The target is the aryl-sulfate sulfotransferase of Undibacter mobilis, possibly just one domain of it.

Target sequence: MNSAITKRSVLINGHKTSISLEDMFWHALKDIAAVQRVSATALLVQINQTRGATNLSSAVRQFVMAYYINLVSDLRKSLTPGARAA

Starting nanobody, numbered sequentially along the chain: QVQLQESGGGLVQAGGSLRLSCTVSGRLSSDSIFGWFRQAAGKGREFVAAMLEVISSTYHTDSVKGRFTISKDSAKNTMYLQMNSLKPEDTAVYYCAHIVPKRSGGRFEFSYNWGQGTQVTVSS

A model of the two together, with the target as the first chain:
């Protein structure tokens, strides 16, 4: 159930393409876009440009994971005494 | 703008327990980070606990670890701080915070929306 994959149609640089993602990753992508005040399409364009040979769905999963890993790491640093942003 | 209202503060004996509430007015994103901070008289505001709900991540400062627990009731837009085994050193004004991440040059920076605070006083 938590691994159910949903196929979705998205528009990237004028090209309709298909992405197959678990709902958790799709919702996380949209949440990241909203927090960053960009469109989900803009994020998909960025991910697509940097994915190389990796399929788009896998690249999105990797992006979502890296986003939250880095967010948690930076948050913990900002909350630790003596750790200050320049 | 998101507004935060703390409640549940008061006077409690050392060793006692208290639960603080933070009610958020406005829409919460799943990427929202919420935290509790405290400020003792004559001191700066210090971090107590934080929560990133979307990945079930919580973090507590060392001095409260094992005694304080941050949690959330999403149906009520309410965050809690359960404080057990209270010590006189926990006496402070406690603030709820909404922590907003912004990506800047490959690193995250954070801005804060604060509540008005609730006094917690732990007597010996």
């Amino acid at each position: 159930m938590n691994s159910a994959i949903t196929k979705r149609s998205v528009l990237i640089n004028g090209h309709k393409t298909s992405i197959s993602l678990e709902d958790m990753f799709w919702h996380a992508l949209k949440d990241i876009a909203a927090v960053q005040r960009v469109s989900a399409t803009a994020l998909l364009v960025q991910i697509n440009q940097t994915r190389g040979a990796t399929n788009l769905s896998s690249a999105v999963r990797q992006f979502v994971m890296a986003y939250y890993i880095n967010l948690v790491s930076d948050l913990r640093k900002s909350l630790t005494p003596g750790a200050r942003a320049a | 703008q998101v507004q935060l209202q703390e409640s549940g503060g008061g006077l409690v004996q050392a060793g006692g327990s208290l639960r603080l509430s933070c009610t958020v007015s406005g829409r919460l994103s799943s990427d929202s980070i919420f935290g509790w901070f405290r400020q003792a008289a004559g001191k700066g505001r210090e971090f107590v606990a934080a929560m990133l709900e979307v990945i079930s991540s919580t973090y507590h400062t060392d001095s409260v670890k094992g005694r304080f627990t941050i949690s959330k009731d999403s149906a009520k837009n309410t965050m809690y701080l359960q404080m057990n085994s209270l010590k006189p050193e926990d006496t402070a004004v406690y603030y709820c915070a909404h922590i907003v991440p912004k990506r800047s040059g490959g690193r995250f920076e954070f801005s804060y929306n604060w509540g008005q605070g609730t006094q917690v006083t732990v007597s010996s």

All structures and binding outcomes here are computed predictions, not lab measurements.

Does R103N/F110V favour or disfavour binding? In the binder's CDR3, R103 grazes the target's Q36, Y67 and N70, while F110 rests against its L71, D74, L75 and S78. The pair is predicted to disfavour binding strongly, so the starting design remains the current lead. The model finds no convincing way to dock the variant. Valine probably cannot cover the helical surface that the ring did, though either change could contribute.

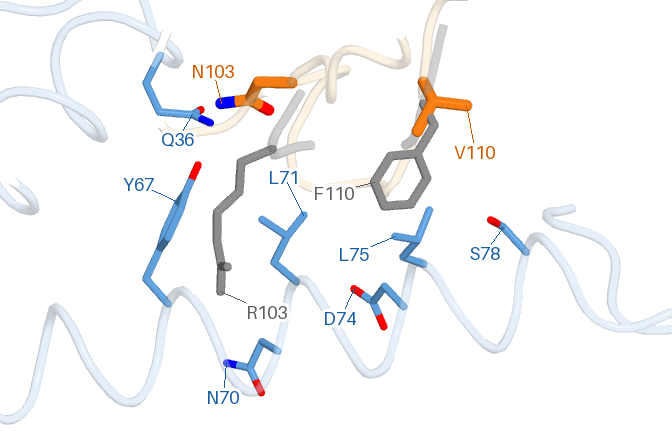
R103N/F110V laid onto the starting pose near target Y67, L71, D74 and L75, with old side chains gray, new ones orange and target residues blue. Throughout, dashed lines are the polar contacts of just the one model drawn; the text goes by what most predictions agree on, which may be fewer bonds.

Is S57F/E109Y affinity-enhancing, affinity-reducing or neutral? The binder's S57, in CDR2, only brushes target V72, and E109, in CDR3, has no lasting contact. The prediction is affinity-enhancing, and this design becomes the current lead. F57 lies against target V72 and R76, while Y109 finds no steady partner. A ring suits both a greasy valine and arginine's long stem, making F57 the likelier contributor, but this design cannot separate the two changes.

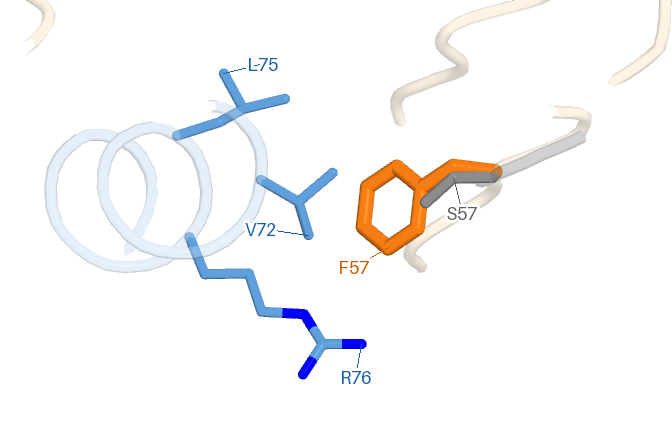
S57F beside target V72, L75 and R76.

F108N/F110W: good idea or bad idea? In CDR3, F108 sits against target Y67, N70, L71 and D74, with a backbone hydrogen bond to D74, and F110 covers D74, L75 and S78. Bad idea, by the prediction: binding drops, and neither change is kept. N108 loses steady contact, W110 meets target L71, D74 and L75, and the binder shifts. Its S30 and L52 gain contacts, while its D31 and Y59 lose some. Losing the ring at 108 or crowding 110 could each explain the drop.

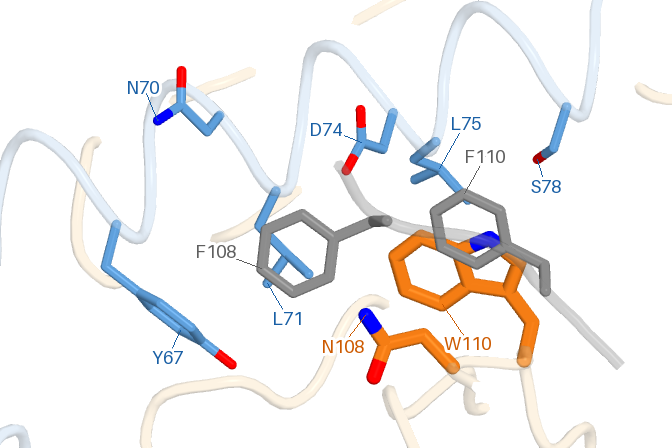
F108N/F110W near target Y67, N70, L71, D74, L75 and S78.

If we introduce Y109L, at a CDR3 position with no lasting target contact, does binding go down? No, predicted binding holds steady, and the current lead keeps Y109. Leucine doesn't engage the target either, so the ring appears dispensable here.

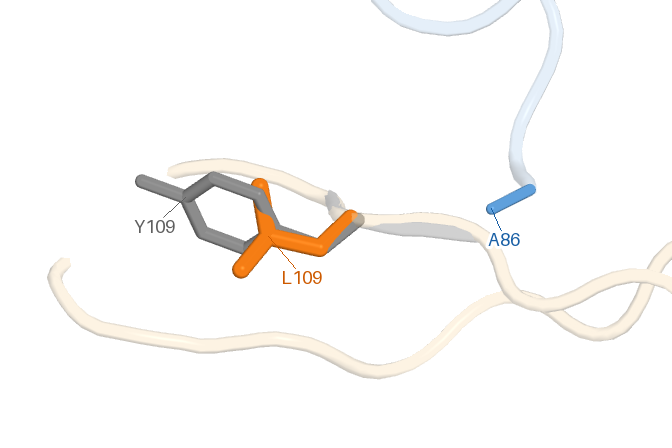
Y109L with target A86.

Does F108L/F110S help or hinder binding? It replaces both CDR3 rings, which together span the target from Y67 to S78. It is predicted to hinder binding severely and is dropped. No reliable bound arrangement emerges. Leucine is smaller than phenylalanine and serine is tiny and polar, so together they probably leave too little surface to cover target L71 and L75.

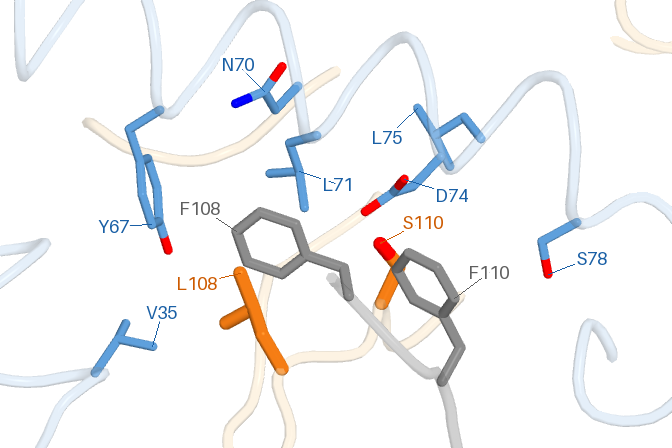
F108L/F110S near target Y67, L71, D74, L75 and S78.

How should we classify Y59L, which replaces a CDR2 tyrosine resting on target R76 and L79? It is neutral in the model, so Y59 stays. Leucine reaches the same residues, although the binder's D31 slips off target V35. This spot doesn't seem to need an aromatic ring.

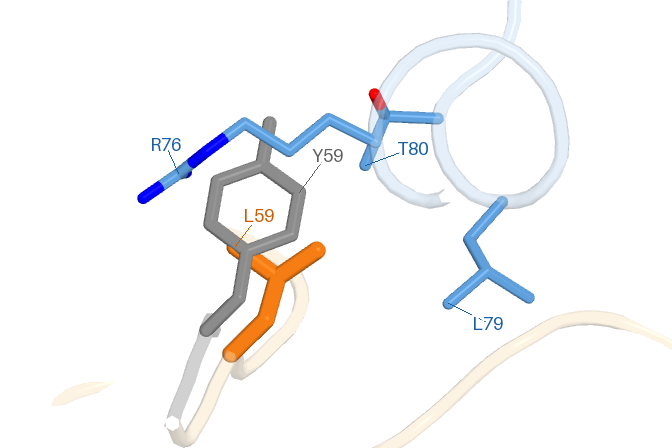
Y59L beside target R76, L79 and T80.

Is S29A/I55V a good move? The binder's S29, in CDR1, skims target V35, and I55, in CDR2, leans on target Y68. It is neither good nor bad: predicted binding holds, and the current lead stands. Both new residues keep those contacts. Elsewhere, binder F57 picks up target L75 and F110 picks up L71, while framework F37 loses target L79. These conservative changes seem to preserve most of the fit.

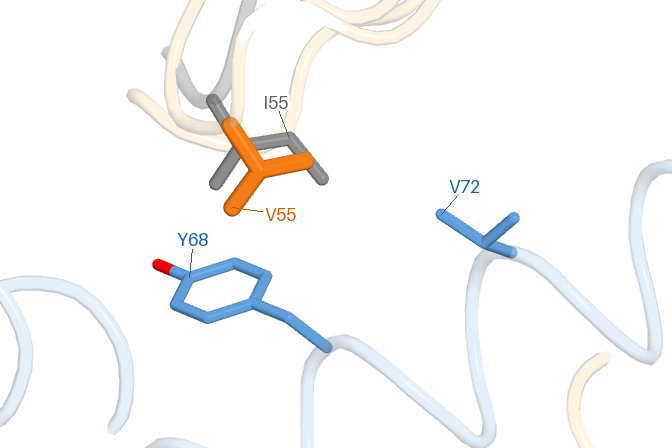
I55V beside target Y68 and V72.

Does binding fall with R103G, which removes a CDR3 side chain that only grazes target Q36, Y67 and N70? Yes, it is predicted to drop, and R103 stays. Glycine makes no steady contact, and binder D31 loses target V35, though F110 gains L71. Such light contacts don't readily explain the result. Glycine may make the loop too flexible.

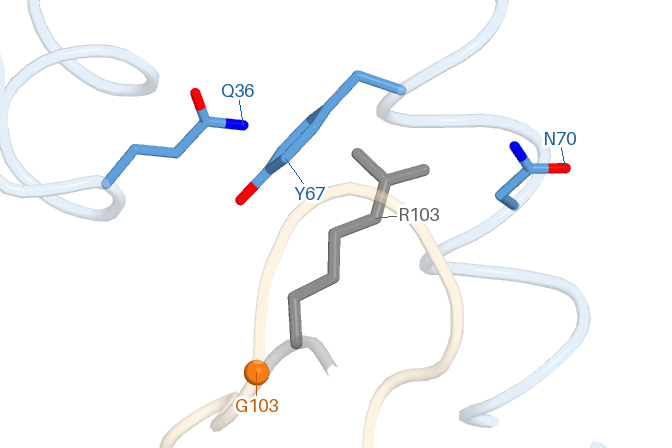
R103G near target Q36, Y67 and N70.

Does D31L favour or disfavour binding? The binder's D31, in CDR1, rests against target V35. The change favours binding in the model and joins the current lead. L31 nestles among target D31, I32, V35, Y67 and Y68. Next door, binder S29 now touches target D31, and S30 gains hydrogen bonds to target D31 and Y68. Leucine plausibly suits this largely hydrophobic patch, and it also removes a negative charge near the target's own aspartate.

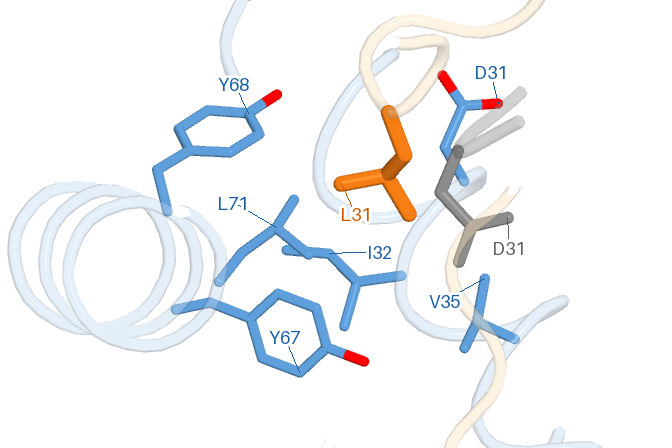
Binder D31L among target D31, I32, V35, Y67, Y68 and L71.

Is L52I enhancing, reducing or neutral? In the current lead, this CDR2 leucine sits just within reach of target Y68, L71 and V72. It is predicted to enhance affinity and is carried forward. Isoleucine touches the same residues just as lightly. Binder S30 now bonds to target Y68 through a backbone hydrogen bond, while S29 loses target D31 and L31 loses V35. These contacts don't clearly explain the gain, though isoleucine's branching may subtly reposition the loops.

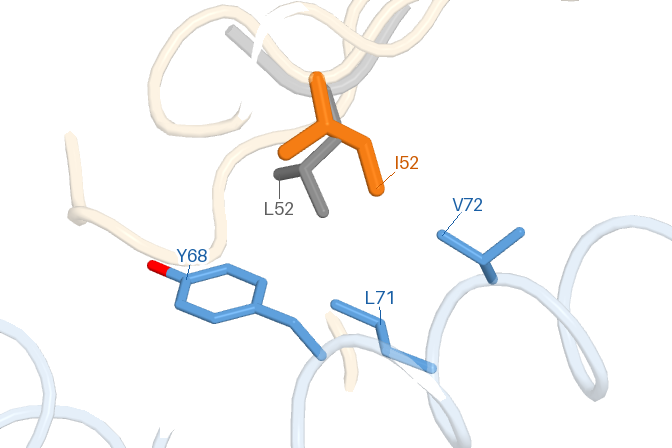
L52I near target Y68, L71 and V72.

F57L/R103S: good idea or bad? Binder F57 covers target V72 and R76, and R103 now has a backbone hydrogen bond with R37 in a target loop. Bad, as predicted binding falls, and the pair is set aside. L57 keeps V72 but loses R76, and S103 merely brushes target V35 and R37. Either loss could be responsible.

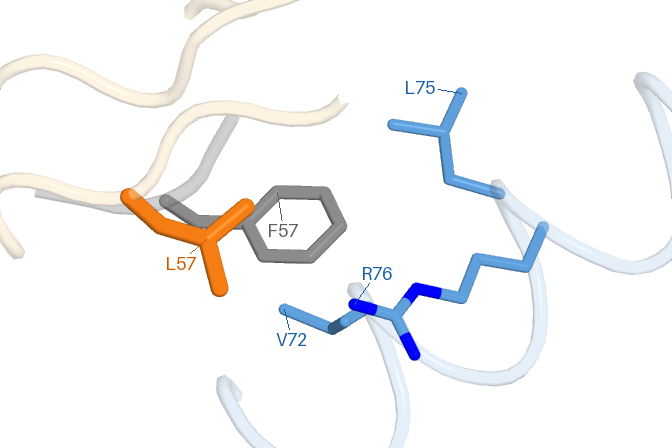
F57L beside target V72, L75 and R76.

Does binding go down with S30D/F110L? Binder S30 hydrogen-bonds to target D31 and Y68, and F110 lies across target L71, D74, L75 and S78. Yes, it is predicted to drop sharply, and both original residues stay. The model cannot place this variant with confidence. An aspartate at 30 would face the target's negatively charged D31, and leucine at 110 offers less surface than the ring. Both are plausible causes.

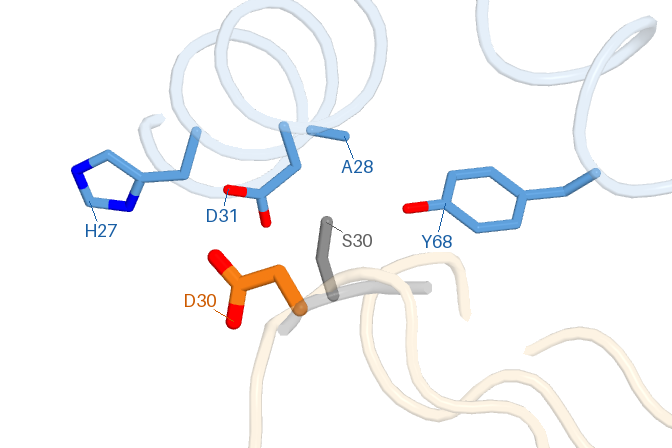
S30D near target H27, A28, D31 and Y68.

Does Y112R work for or against binding? This CDR3 tyrosine makes only glancing contact with target S78 and L79. It does neither in the model, and Y112 is retained. Arginine adds a hydrogen bond to the backbone of target S78. At the edge of the interface, that bond may be worth little more than the bond to water it replaces.

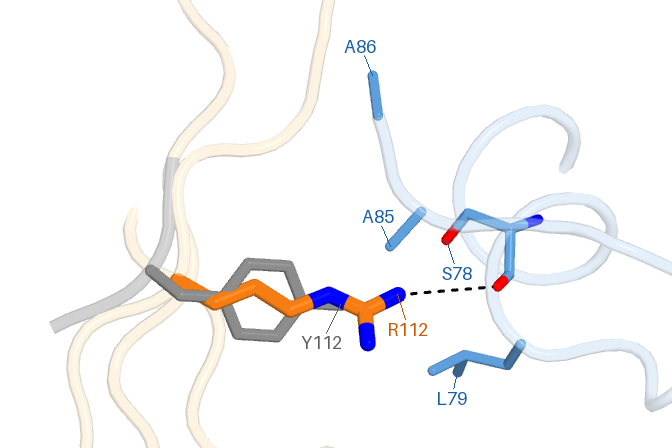
Y112R near target S78, L79, A85 and A86.

Where does Y59E fall, given that the binder's tyrosine lies against target R76 and L79? It is predicted to be neutral and isn't adopted. Glutamate forms a salt bridge with R76 but gives up L79, so the charge pairing may simply offset the lost packing. With tyrosine, leucine and glutamate faring alike, position 59 looks tolerant.

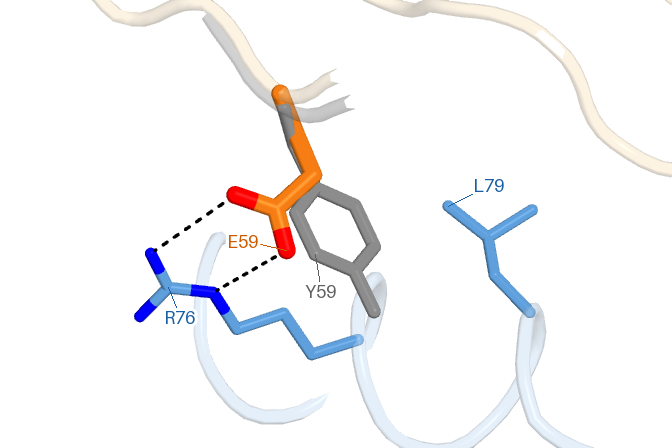
Y59E beside target R76 and L79.

Is P101T a good or bad idea, when this CDR3 proline sits on target L71? Neither, really: computed binding holds steady, and the proline stays. Threonine meets target V35 instead. Binder I52 settles onto L71, and F108 gains V35 while losing its packing against D74. The contacts appear to be redistributed with no net benefit.

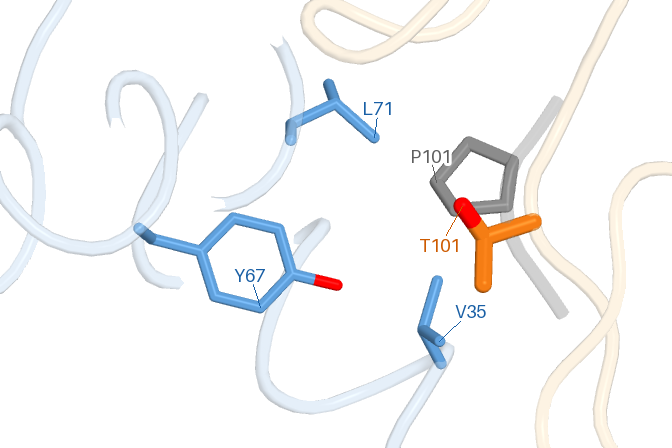
P101T near target V35, Y67 and L71.

Does binding drop if F57L is made alone, replacing the ring that covers target V72 and R76? Yes, the model says it does, so F57 stays. Leucine again holds only V72, and binder Y59 loses target L79. This change is enough to hurt without R103S, probably because leucine lacks the reach and flat face to lie along R76.

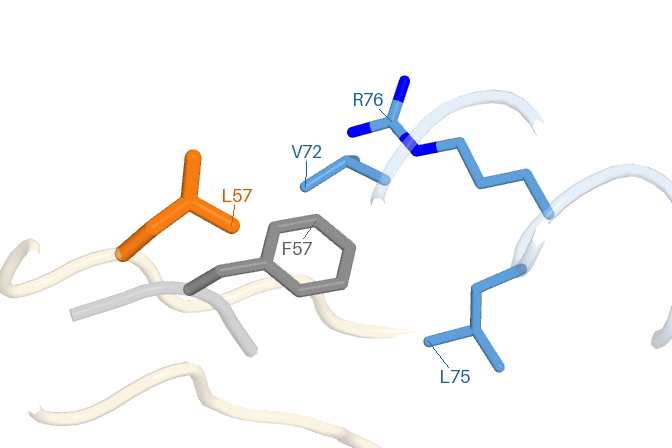
F57L on its own, with target V72, L75 and R76.

Does F57E, which puts a negative charge where the ring meets target V72 and R76, favour or disfavour binding? It is predicted to disfavour binding and is not kept. Glutamate makes no lasting contact, even with arginine nearby, and binder Y59 again loses target L79. The position seems to need packing more than a complementary charge.

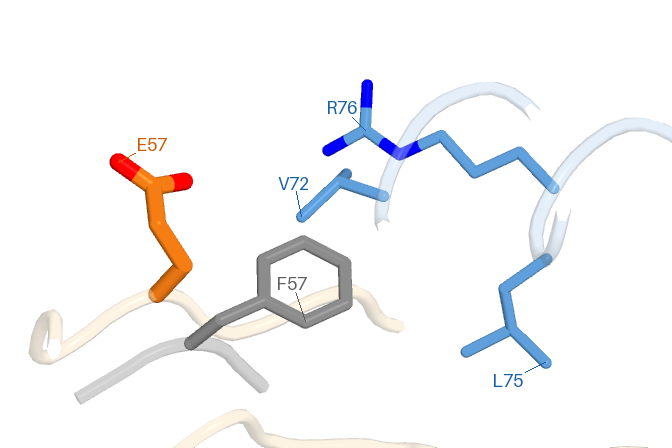
F57E near target V72, L75 and R76.

How does F57Y classify, adding a hydroxyl to the ring that rests on target V72 and R76? It is predicted to be neutral, so the current lead keeps phenylalanine. Tyrosine still covers V72 and now hydrogen-bonds to R76. Both aromatics do better than leucine or glutamate, suggesting that the ring is what counts.

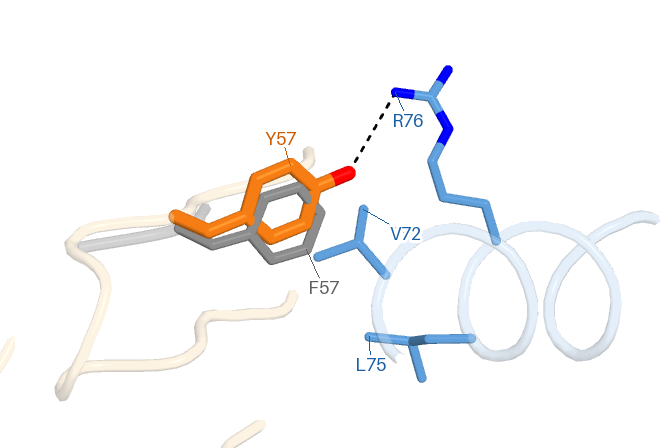
F57Y beside target V72, L75 and R76.

The best design overall carries D31L/L52I/S57F/E109Y. It has a confidently modelled interface and is predicted to bind far better than the start.

Final sequence: QVQLQESGGGLVQAGGSLRLSCTVSGRLSSLSIFGWFRQAAGKGREFVAAMIEVISFTYHTDSVKGRFTISKDSAKNTMYLQMNSLKPEDTAVYYCAHIVPKRSGGRFYFSYNWGQGTQVTVSS

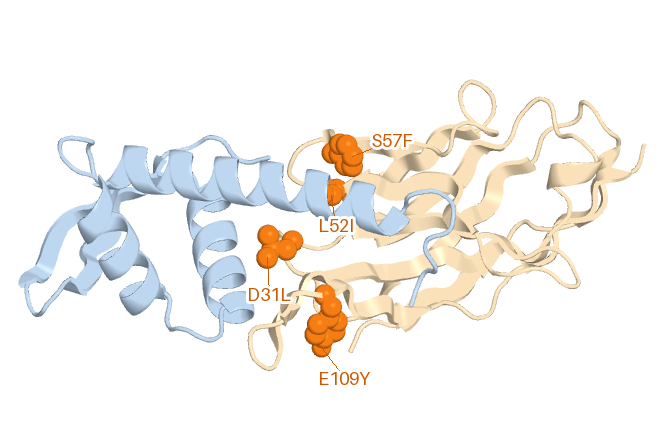
The final complex, with the target pale blue, the binder pale orange and side chains that differ from the start as orange spheres.

So what does this target want? The predictions favour broad hydrophobic coverage of its helical surface from Y67 to L79. Binder F110 lies across target L71, D74, L75 and S78, with F108 alongside at D74. Keep both rings: every design that replaced F110 did worse, although each also carried a second change. Position 57 favours phenylalanine or tyrosine against target V72 and R76, and position 31 favours leucine over aspartate beside target I32, Y67 and Y68. Binder I33, I55 and the framework's F37 and F47 complete the cover over target Y68, L75 and L79.

The predictions also favour isoleucine at binder position 52, for unclear reasons, and support keeping S30, which hydrogen-bonds to target D31, and R103, which reaches target R37. Binder positions 59, 101, 109 and 112 tolerate the individual changes tried, but a new hydrogen bond or salt bridge at the rim brings no predicted gain. Avoid leucine or glutamate at 57 and glycine at 103, and be wary of shrinking the CDR3 rings or placing an acidic side chain near the target's D31.